# Minibinder design against a winged helix transcriptional regulator

Target, a winged helix family transcriptional regulator from the Terrabacteria group: MEAPMAEILVLSAHIRIDFALDGVWRGRRFIPLPARTWAILAYLARHPNTVIANDQLLAVGWPGEPHVPDDLGRHIHRIRQAVEPHPHHPQRVLTYRTVGYCLRIPSTQAPFVS

Starting minibinder, 79 residues: SEEEIEDLKNLYKAVKRKLKTLFKRARKDKKVIKRLKKEFKKLTKEADKRFKNGDDDPKKIKGIIARLLKIKKELDAQQ

Structure prediction before any mutation:
């Protein structure tokens, strides 16, 4: 079985991503995320410091669906509400215009290096 | 401590809420889902009673939460 720390990614003293419960702790308050929103965040969190293309995030959020996804921005907005200290000034979930999005974490906490 | 109990209570509430959602959407093996739901109801009834009665034994609360998280893992496979 995998180590227990693979179930929590700490973003700060107060903000932690919980892979067991599919959501985010802000202090002692748990913010659950809807399934599609969670799938997108979880993928970003498992590939931190890497720009993930819009097409990849759409495939993760809408598996097997040919739907044109004008909703990606809405899901990113909701993710920012959960993981950003200041959601209208994002410093963790960054937009790379026309390309995709990246979850930034300190290099010492990145779960994958490649 | 009182802070540890409050943290466990918040964790329990989060696990309980997540399991309720997963049971609502589970569709695969009816026998497995029914068994898991029966155990879920038993564990939540015990946890709710302990919190209501002011039982501050963190070891017992942690044990209940661990069993609920095991149910979550099995129930994820039933989606």

All structures and all effects on affinity described here are computed from modelled interfaces; none has been measured in an experiment, so whether any of these designs really binds is unknown.

## Helix 1 beside Trp25 and Arg28

Q: Asn10 sits on helix 1 of the binder. What does N10A do, trading its polar amide for a small methyl group?

A: N10A is expected to enhance affinity over the starting design, and this candidate becomes the incumbent. Asn10 rests against the target's Trp25. Ala10 keeps that contact and also touches the target's Arg28. Binder Asp7 loses its packing against Arg28 but keeps its salt bridge to it. A likely reason for the gain is that a nonpolar side chain suits the aromatic face of Trp25 better than a polar amide does.

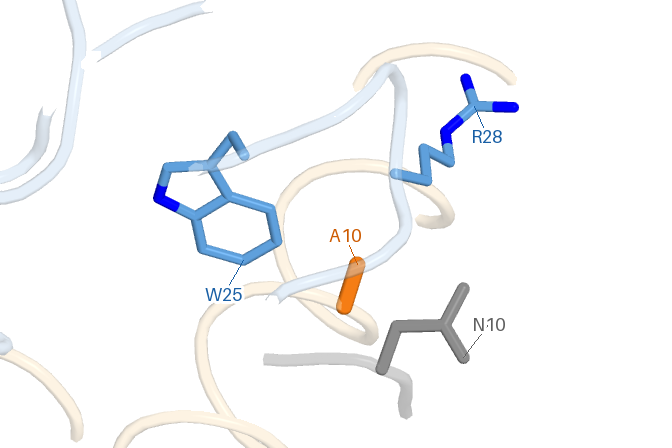
Close-up of N10A with target residues Trp25 and Arg28 in blue, the old side chain in gray and the new one in orange. Only one of the repeated predictions is pictured each time, with dashes for its possible hydrogen bonds; only those that persist from model to model count as bonds in the text.

Q: Asp7 lies one turn earlier on helix 1. What follows from D7P, which puts proline in place of this acidic residue?

A: A large loss: D7P is expected to reduce affinity severely, and the incumbent stays. Asp7 forms a salt bridge with the target's Arg28. With Pro7 the model no longer settles on a reliable placement of the binder, so no new contact can be described. Proline is a poor fit inside a helix and carries no negative charge to offer Arg28; either could plausibly contribute.

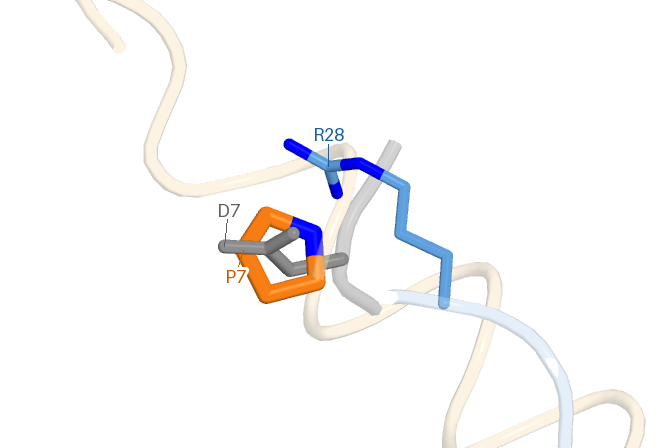
Close-up of D7P beside target residue Arg28.

Q: Ala14 is one turn after position 10 on the same helix. How does A14M, a much longer side chain, fare?

A: Affinity is expected to be greatly reduced by A14M, so the incumbent is kept. Ala14 is a small residue packed against the target's Trp25 and Phe30. The methionine candidate has no dependable predicted pose, which leaves its contacts unknown. The inference is one of size: the space beside these two aromatic residues may suit a methyl group and not a long side chain.

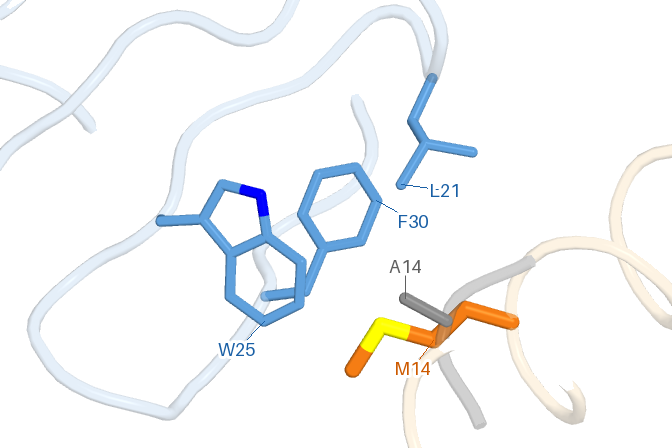
Close-up of A14M with target residues Leu21, Trp25 and Phe30.

## Helix 3 near Pro4, Ala20 and Asp22

Q: Lys62 sits on helix 3 of the binder. What does K62I do, exchanging a charged side chain for a branched hydrophobic one?

A: K62I is expected to reduce affinity, and the incumbent carries on unchanged. Lys62 makes only marginal contact with the target's Pro4, whereas Ile62 packs properly against it. The replacement therefore gains contact and still loses ground. The contacts do not explain this result; they show only that more packing on Pro4 is not enough to improve the prediction.

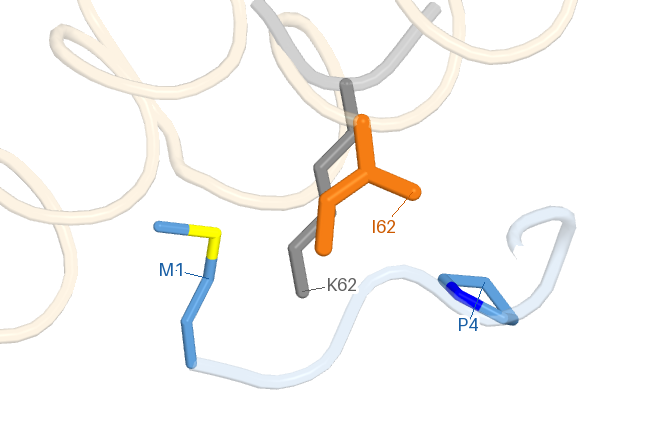
Close-up of K62I with target residues Met1 and Pro4.

Q: Further along helix 3 is Lys72. What happens with K72W, where a large aromatic ring replaces a flexible, positively charged chain?

A: This candidate fares far worse, with K72W expected to reduce affinity by a wide margin; the incumbent remains. Lys72 does several jobs at once: its side chain hydrogen-bonds to the backbone of the target's Ala20, packs on that residue, and forms a salt bridge with the target's Asp22. The tryptophan version yields no trustworthy pose. Tryptophan has no positive charge to pair with Asp22, which is a plausible part of the loss.

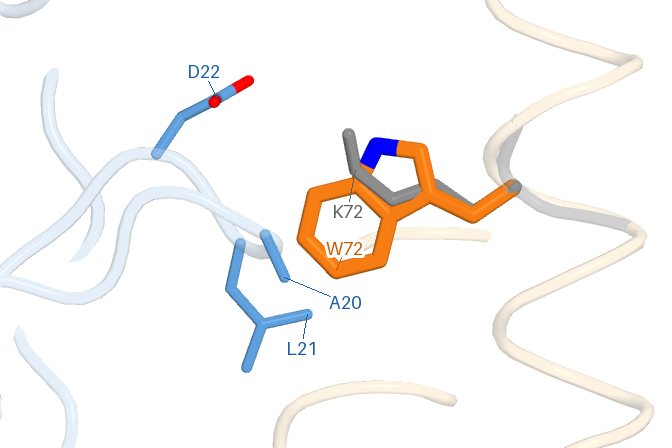
Close-up of K72W, laid onto the earlier design's pose, with target residues Ala20, Leu21 and Asp22.

## Across both helices

Q: Position 10 on helix 1 now holds alanine. What does A10I do, enlarging it to a branched hydrophobic residue?

A: A10I is expected to enhance affinity, and this candidate becomes the new incumbent. Ile10 packs on the same two target residues as Ala10 did, Trp25 and Arg28. Elsewhere, binder Asp76 now lies close to the target's Asp22, a pairing of like charges that should not help. The gain may come from the larger nonpolar surface that isoleucine can offer Trp25, in keeping with the earlier step from asparagine to alanine.

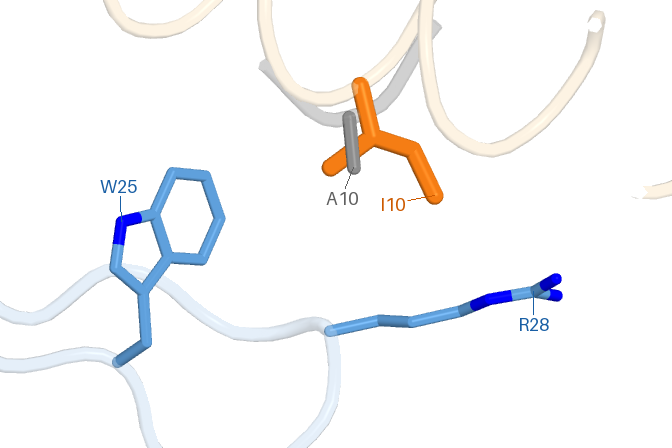
Close-up of A10I with target residues Trp25 and Arg28.

Q: Leu69 is on helix 3, one turn before Lys72. What is the effect of L69V, which shortens a hydrophobic side chain?

A: With L69V, affinity is expected to drop, and the incumbent holds its place. Leu69 lightly touches the target's Ala20 and Leu21. Val69 still grazes Ala20, but it swaps Leu21 for a slight contact with Pro4. Binder Leu11 also picks up packing on the target's Met5, which does not rescue the candidate. Valine's smaller size may leave this part of the interface less well filled, though the contact changes are too modest to be sure.

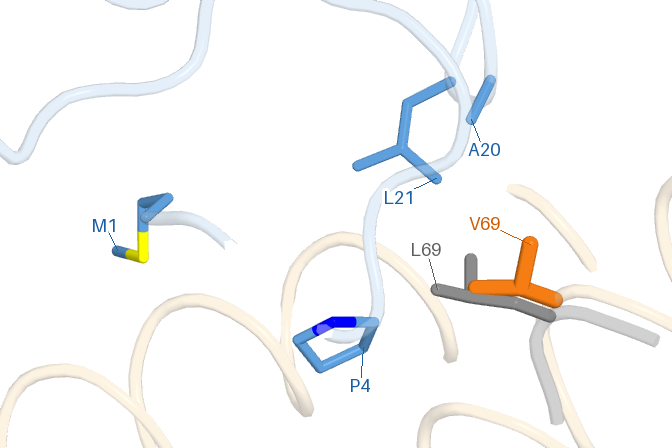
Close-up of L69V with target residues Met1, Pro4, Ala20 and Leu21.

Q: Ile65 lies one turn before Leu69. Does I65V, the removal of a single methylene group, matter?

A: I65V is expected to leave affinity about where it was, so the incumbent is not replaced. Neither Ile65 nor Val65 makes a lasting contact with the target. A small change between two similar hydrophobic residues, at a position with little to touch, gives the prediction little reason to move.

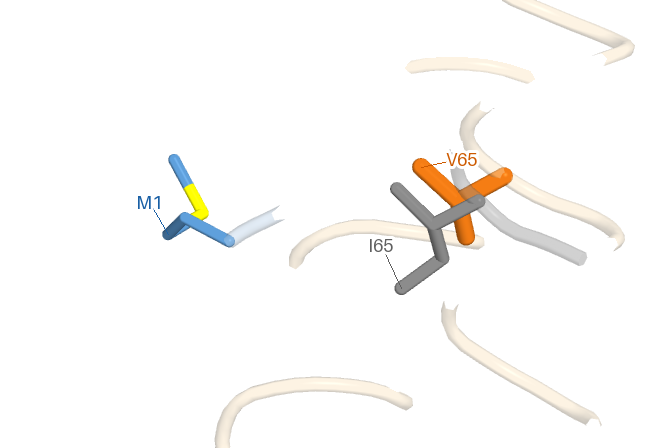
Close-up of I65V with target residue Met1.

Q: Lys18 sits further along helix 1, beyond Ala14. What does K18T do, replacing a long charged side chain with a short polar one?

A: Expect K18T to reduce affinity; the incumbent stays in front. Lys18 packs on the target's Leu21 and Asp22 and forms a salt bridge with Asp22. Thr18 keeps only the packing on Leu21. The probable cause is the lost charge pairing, since threonine is neutral and cannot answer the negative charge of Asp22.

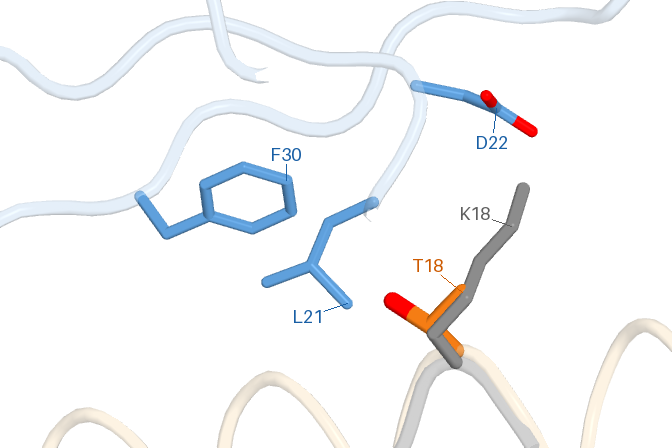
Close-up of K18T with target residues Leu21, Asp22 and Phe30.

Q: Back at Lys72 on helix 3, what does K72Q do, keeping a polar side chain but giving up the positive charge?

A: K72Q is expected to reduce affinity heavily, and the incumbent is retained. In the incumbent, the Lys72 side chain hydrogen-bonds to the backbone of the target's Ala20, packs on Ala20, and pairs with the charge of Asp22. For the glutamine candidate no pose can be relied on, so its contacts remain unknown. Like tryptophan before it, glutamine is neutral, which again fits the idea that Asp22 calls for a positive partner here.

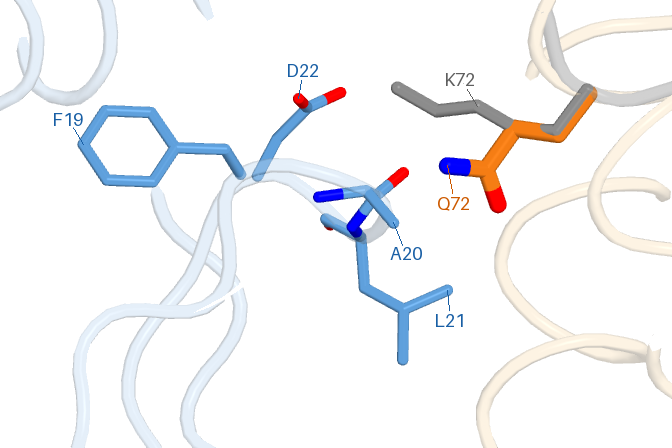
Close-up of K72Q, laid onto the earlier design's pose, with target residues Phe19, Ala20, Leu21 and Asp22.

## The Arg28 side of helix 1

Q: What does D7Q do at position 7 of helix 1, where a neutral amide takes the place of the acid?

A: D7Q is expected to reduce affinity, and the incumbent continues. The salt bridge between Asp7 and the target's Arg28 disappears, and Gln7 packs instead on the neighbouring target residue Arg29. The whole binder shifts in the model. Binder Glu3 loses its own salt bridge with Arg28, and binder Lys18 loses its packing on Leu21. The missing negative charge at position 7 is a reasonable explanation, although the shift prevents a clean accounting.

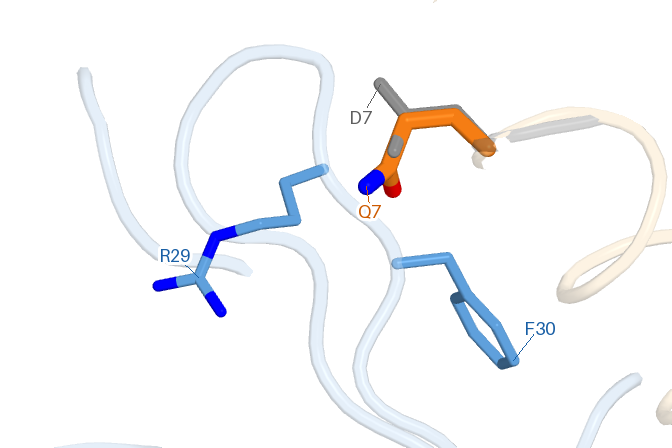
Close-up of D7Q, with the old binder laid onto the new pose, and target residues Arg29 and Phe30.

Q: And D7S, which puts a small neutral hydroxyl side chain at the same position?

A: This replacement, too, is expected to reduce affinity, and the incumbent is unchanged. Ser7 has no stable contact with the target, so the salt bridge to Arg28 is gone. The pose moves again: Glu3 loses its bridge to Arg28, and Ile10 leaves Trp25 and Arg28 to pack on the target's Pro32. Binder Leu11 gains packing on Phe30, without making up the difference. As with glutamine and proline, the acid's negative charge is absent, and that shared feature fits all three losses at this position.

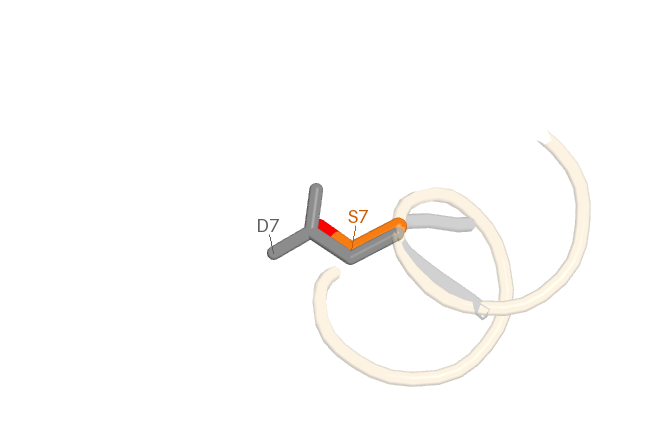
Close-up of D7S, with the old binder laid onto the new pose and no target residue near enough to be drawn.

## From Ala20 to Trp25

Q: If charge matters at position 72 on helix 3, what does K72R do, exchanging one positively charged residue for another?

A: K72R is expected to reduce affinity, leaving the incumbent as it is. Arg72 reproduces every listed contact of Lys72: the side-chain hydrogen bond to the backbone of Ala20, the packing on Ala20, and the salt bridge with Asp22. Binder Asp76 even moves out of its unfavourable closeness to Asp22. The contacts therefore do not account for the loss. A positive charge alone does not appear to be enough; lysine itself is preferred among the residues tried.

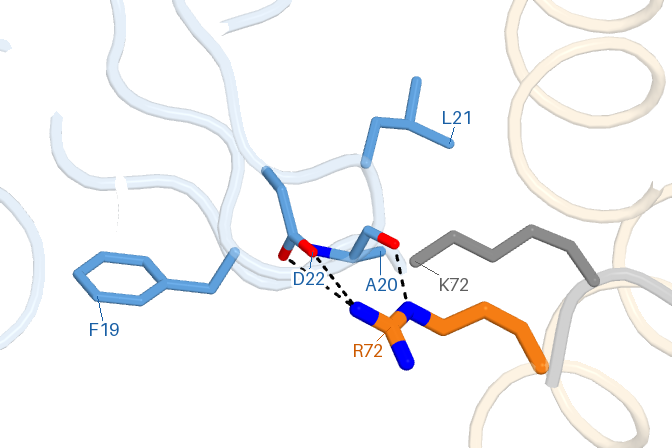
Close-up of K72R with target residues Phe19, Ala20, Leu21 and Asp22.

Q: Leu11 is the neighbour of Ile10 on helix 1. What does L11Y do, bringing in an aromatic ring with a hydroxyl group?

A: L11Y is expected to enhance affinity by a large margin, and the candidate takes over as the incumbent. Leu11 has only faint contact with the target's Leu21 and Trp25. Tyr11 packs firmly on both, adds packing on Asp18, and forms a hydrogen bond with Asp18. Glu3 loses its salt bridge with Arg28, a cost that is evidently outweighed in the prediction. Tyrosine probably works because it pairs a broad aromatic surface for the hydrophobic residues with a polar group for Asp18.

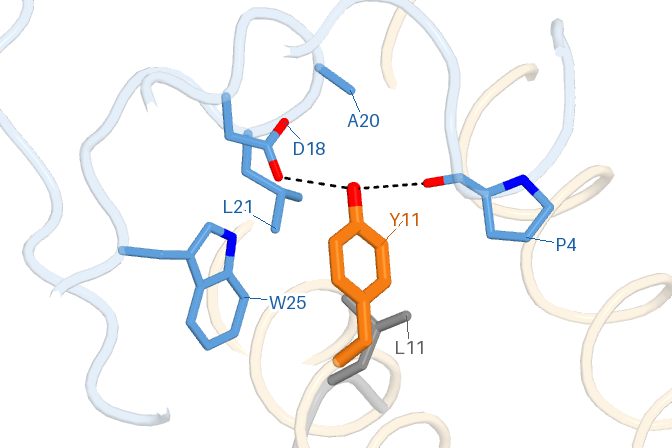
Close-up of L11Y with target residues Pro4, Asp18, Ala20, Leu21 and Trp25.

## Helix 3 around Lys62 and Lys73

Q: What does K62D do on helix 3, reversing the charge at position 62?

A: K62D is expected to make little difference to affinity, so the incumbent is kept. Lys62 now packs on the target's Pro4, and Asp62 has no steady contact with the target at all. Losing that packing costs nothing noticeable, which suggests that the contact contributes little. That view is compatible with the isoleucine result, where extra packing on Pro4 brings no benefit.

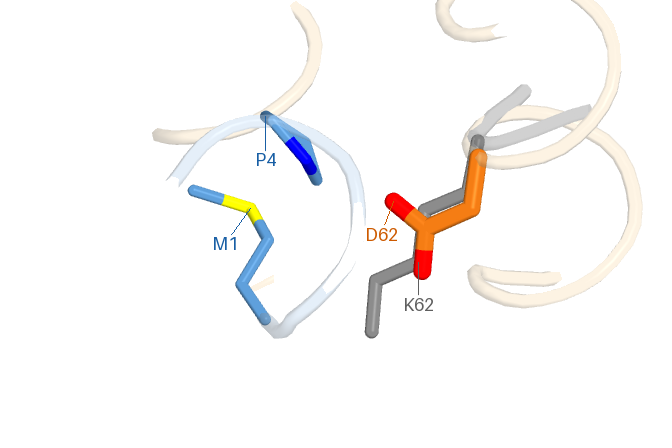
Close-up of K62D with target residues Met1 and Pro4.

Q: Lys73 comes directly after Lys72. What does K73R do, retaining the positive charge in a different shape?

A: K73R is expected to have a negligible effect on affinity, and the incumbent stands. Neither Lys73 nor Arg73 makes a lasting contact with the target. With the charge conserved and nothing nearby to engage, an unchanged prediction is unsurprising.

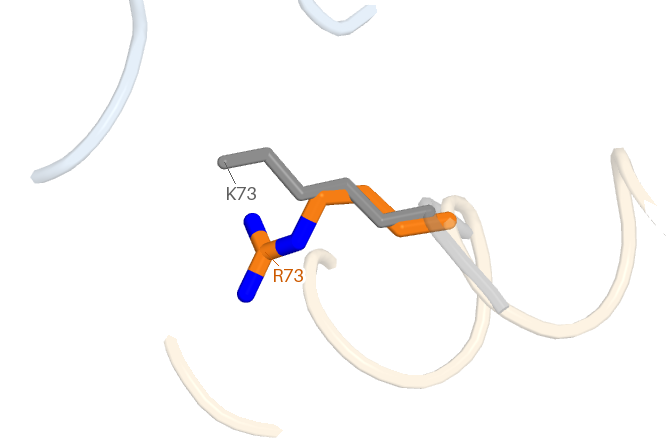
Close-up of K73R, with no target residue near enough to be drawn.

## The overall best design

Q: Which design comes out on top, and how does it differ from the start?

A: The overall best is the incumbent formed by L11Y. It carries N10I, reached by way of alanine, + L11Y, and is expected to bind with far greater affinity than the starting design. Its interface is modelled with confidence.

Best design: SEEEIEDLKIYYKAVKRKLKTLFKRARKDKKVIKRLKKEFKKLTKEADKRFKNGDDDPKKIKGIIARLLKIKKELDAQQ

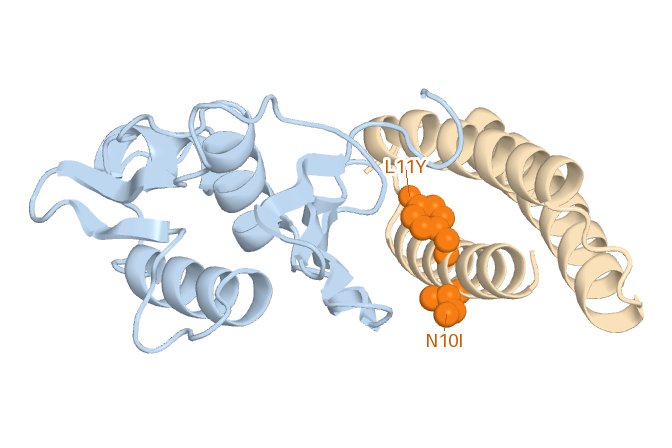
The whole final complex, with the target in pale blue, the binder in pale orange, and the side chains that differ from the start shown as orange spheres.

## What this target wants from a binder

Q: Which positions carry the interface, and what does each need?

A: On helix 1, the predictions favor a hydrophobic residue at position 10, against the target's Trp25 and Arg28: isoleucine ranks above alanine, and alanine above asparagine. Position 11 favors tyrosine, which reaches Asp18, Leu21 and Trp25 together. Position 7 favors aspartate opposite Arg28, and position 18 favors lysine over threonine opposite Asp22. Position 14 favors alanine over methionine beside Trp25 and Phe30.

On helix 3, position 72 favors lysine, which serves both Ala20 and Asp22. Position 69 favors leucine over valine, for reasons the contacts only partly show.

Q: What is best avoided, and where is there freedom?

A: The predictions warn against neutral residues at positions 7, 18 and 72, against proline at position 7, and against the bulk of methionine at position 14. Even a conservative swap can cost affinity, as arginine does at position 72. Position 62 tolerates aspartate but not isoleucine, so packing on Pro4 is a poor goal in itself. The mild changes tried at positions 65 and 73 are predicted to be neutral, although this says nothing about bolder ones. The broader lesson is to match the target's charges at Arg28 and Asp22, and to spend hydrophobic and aromatic surface around Trp25 and Leu21.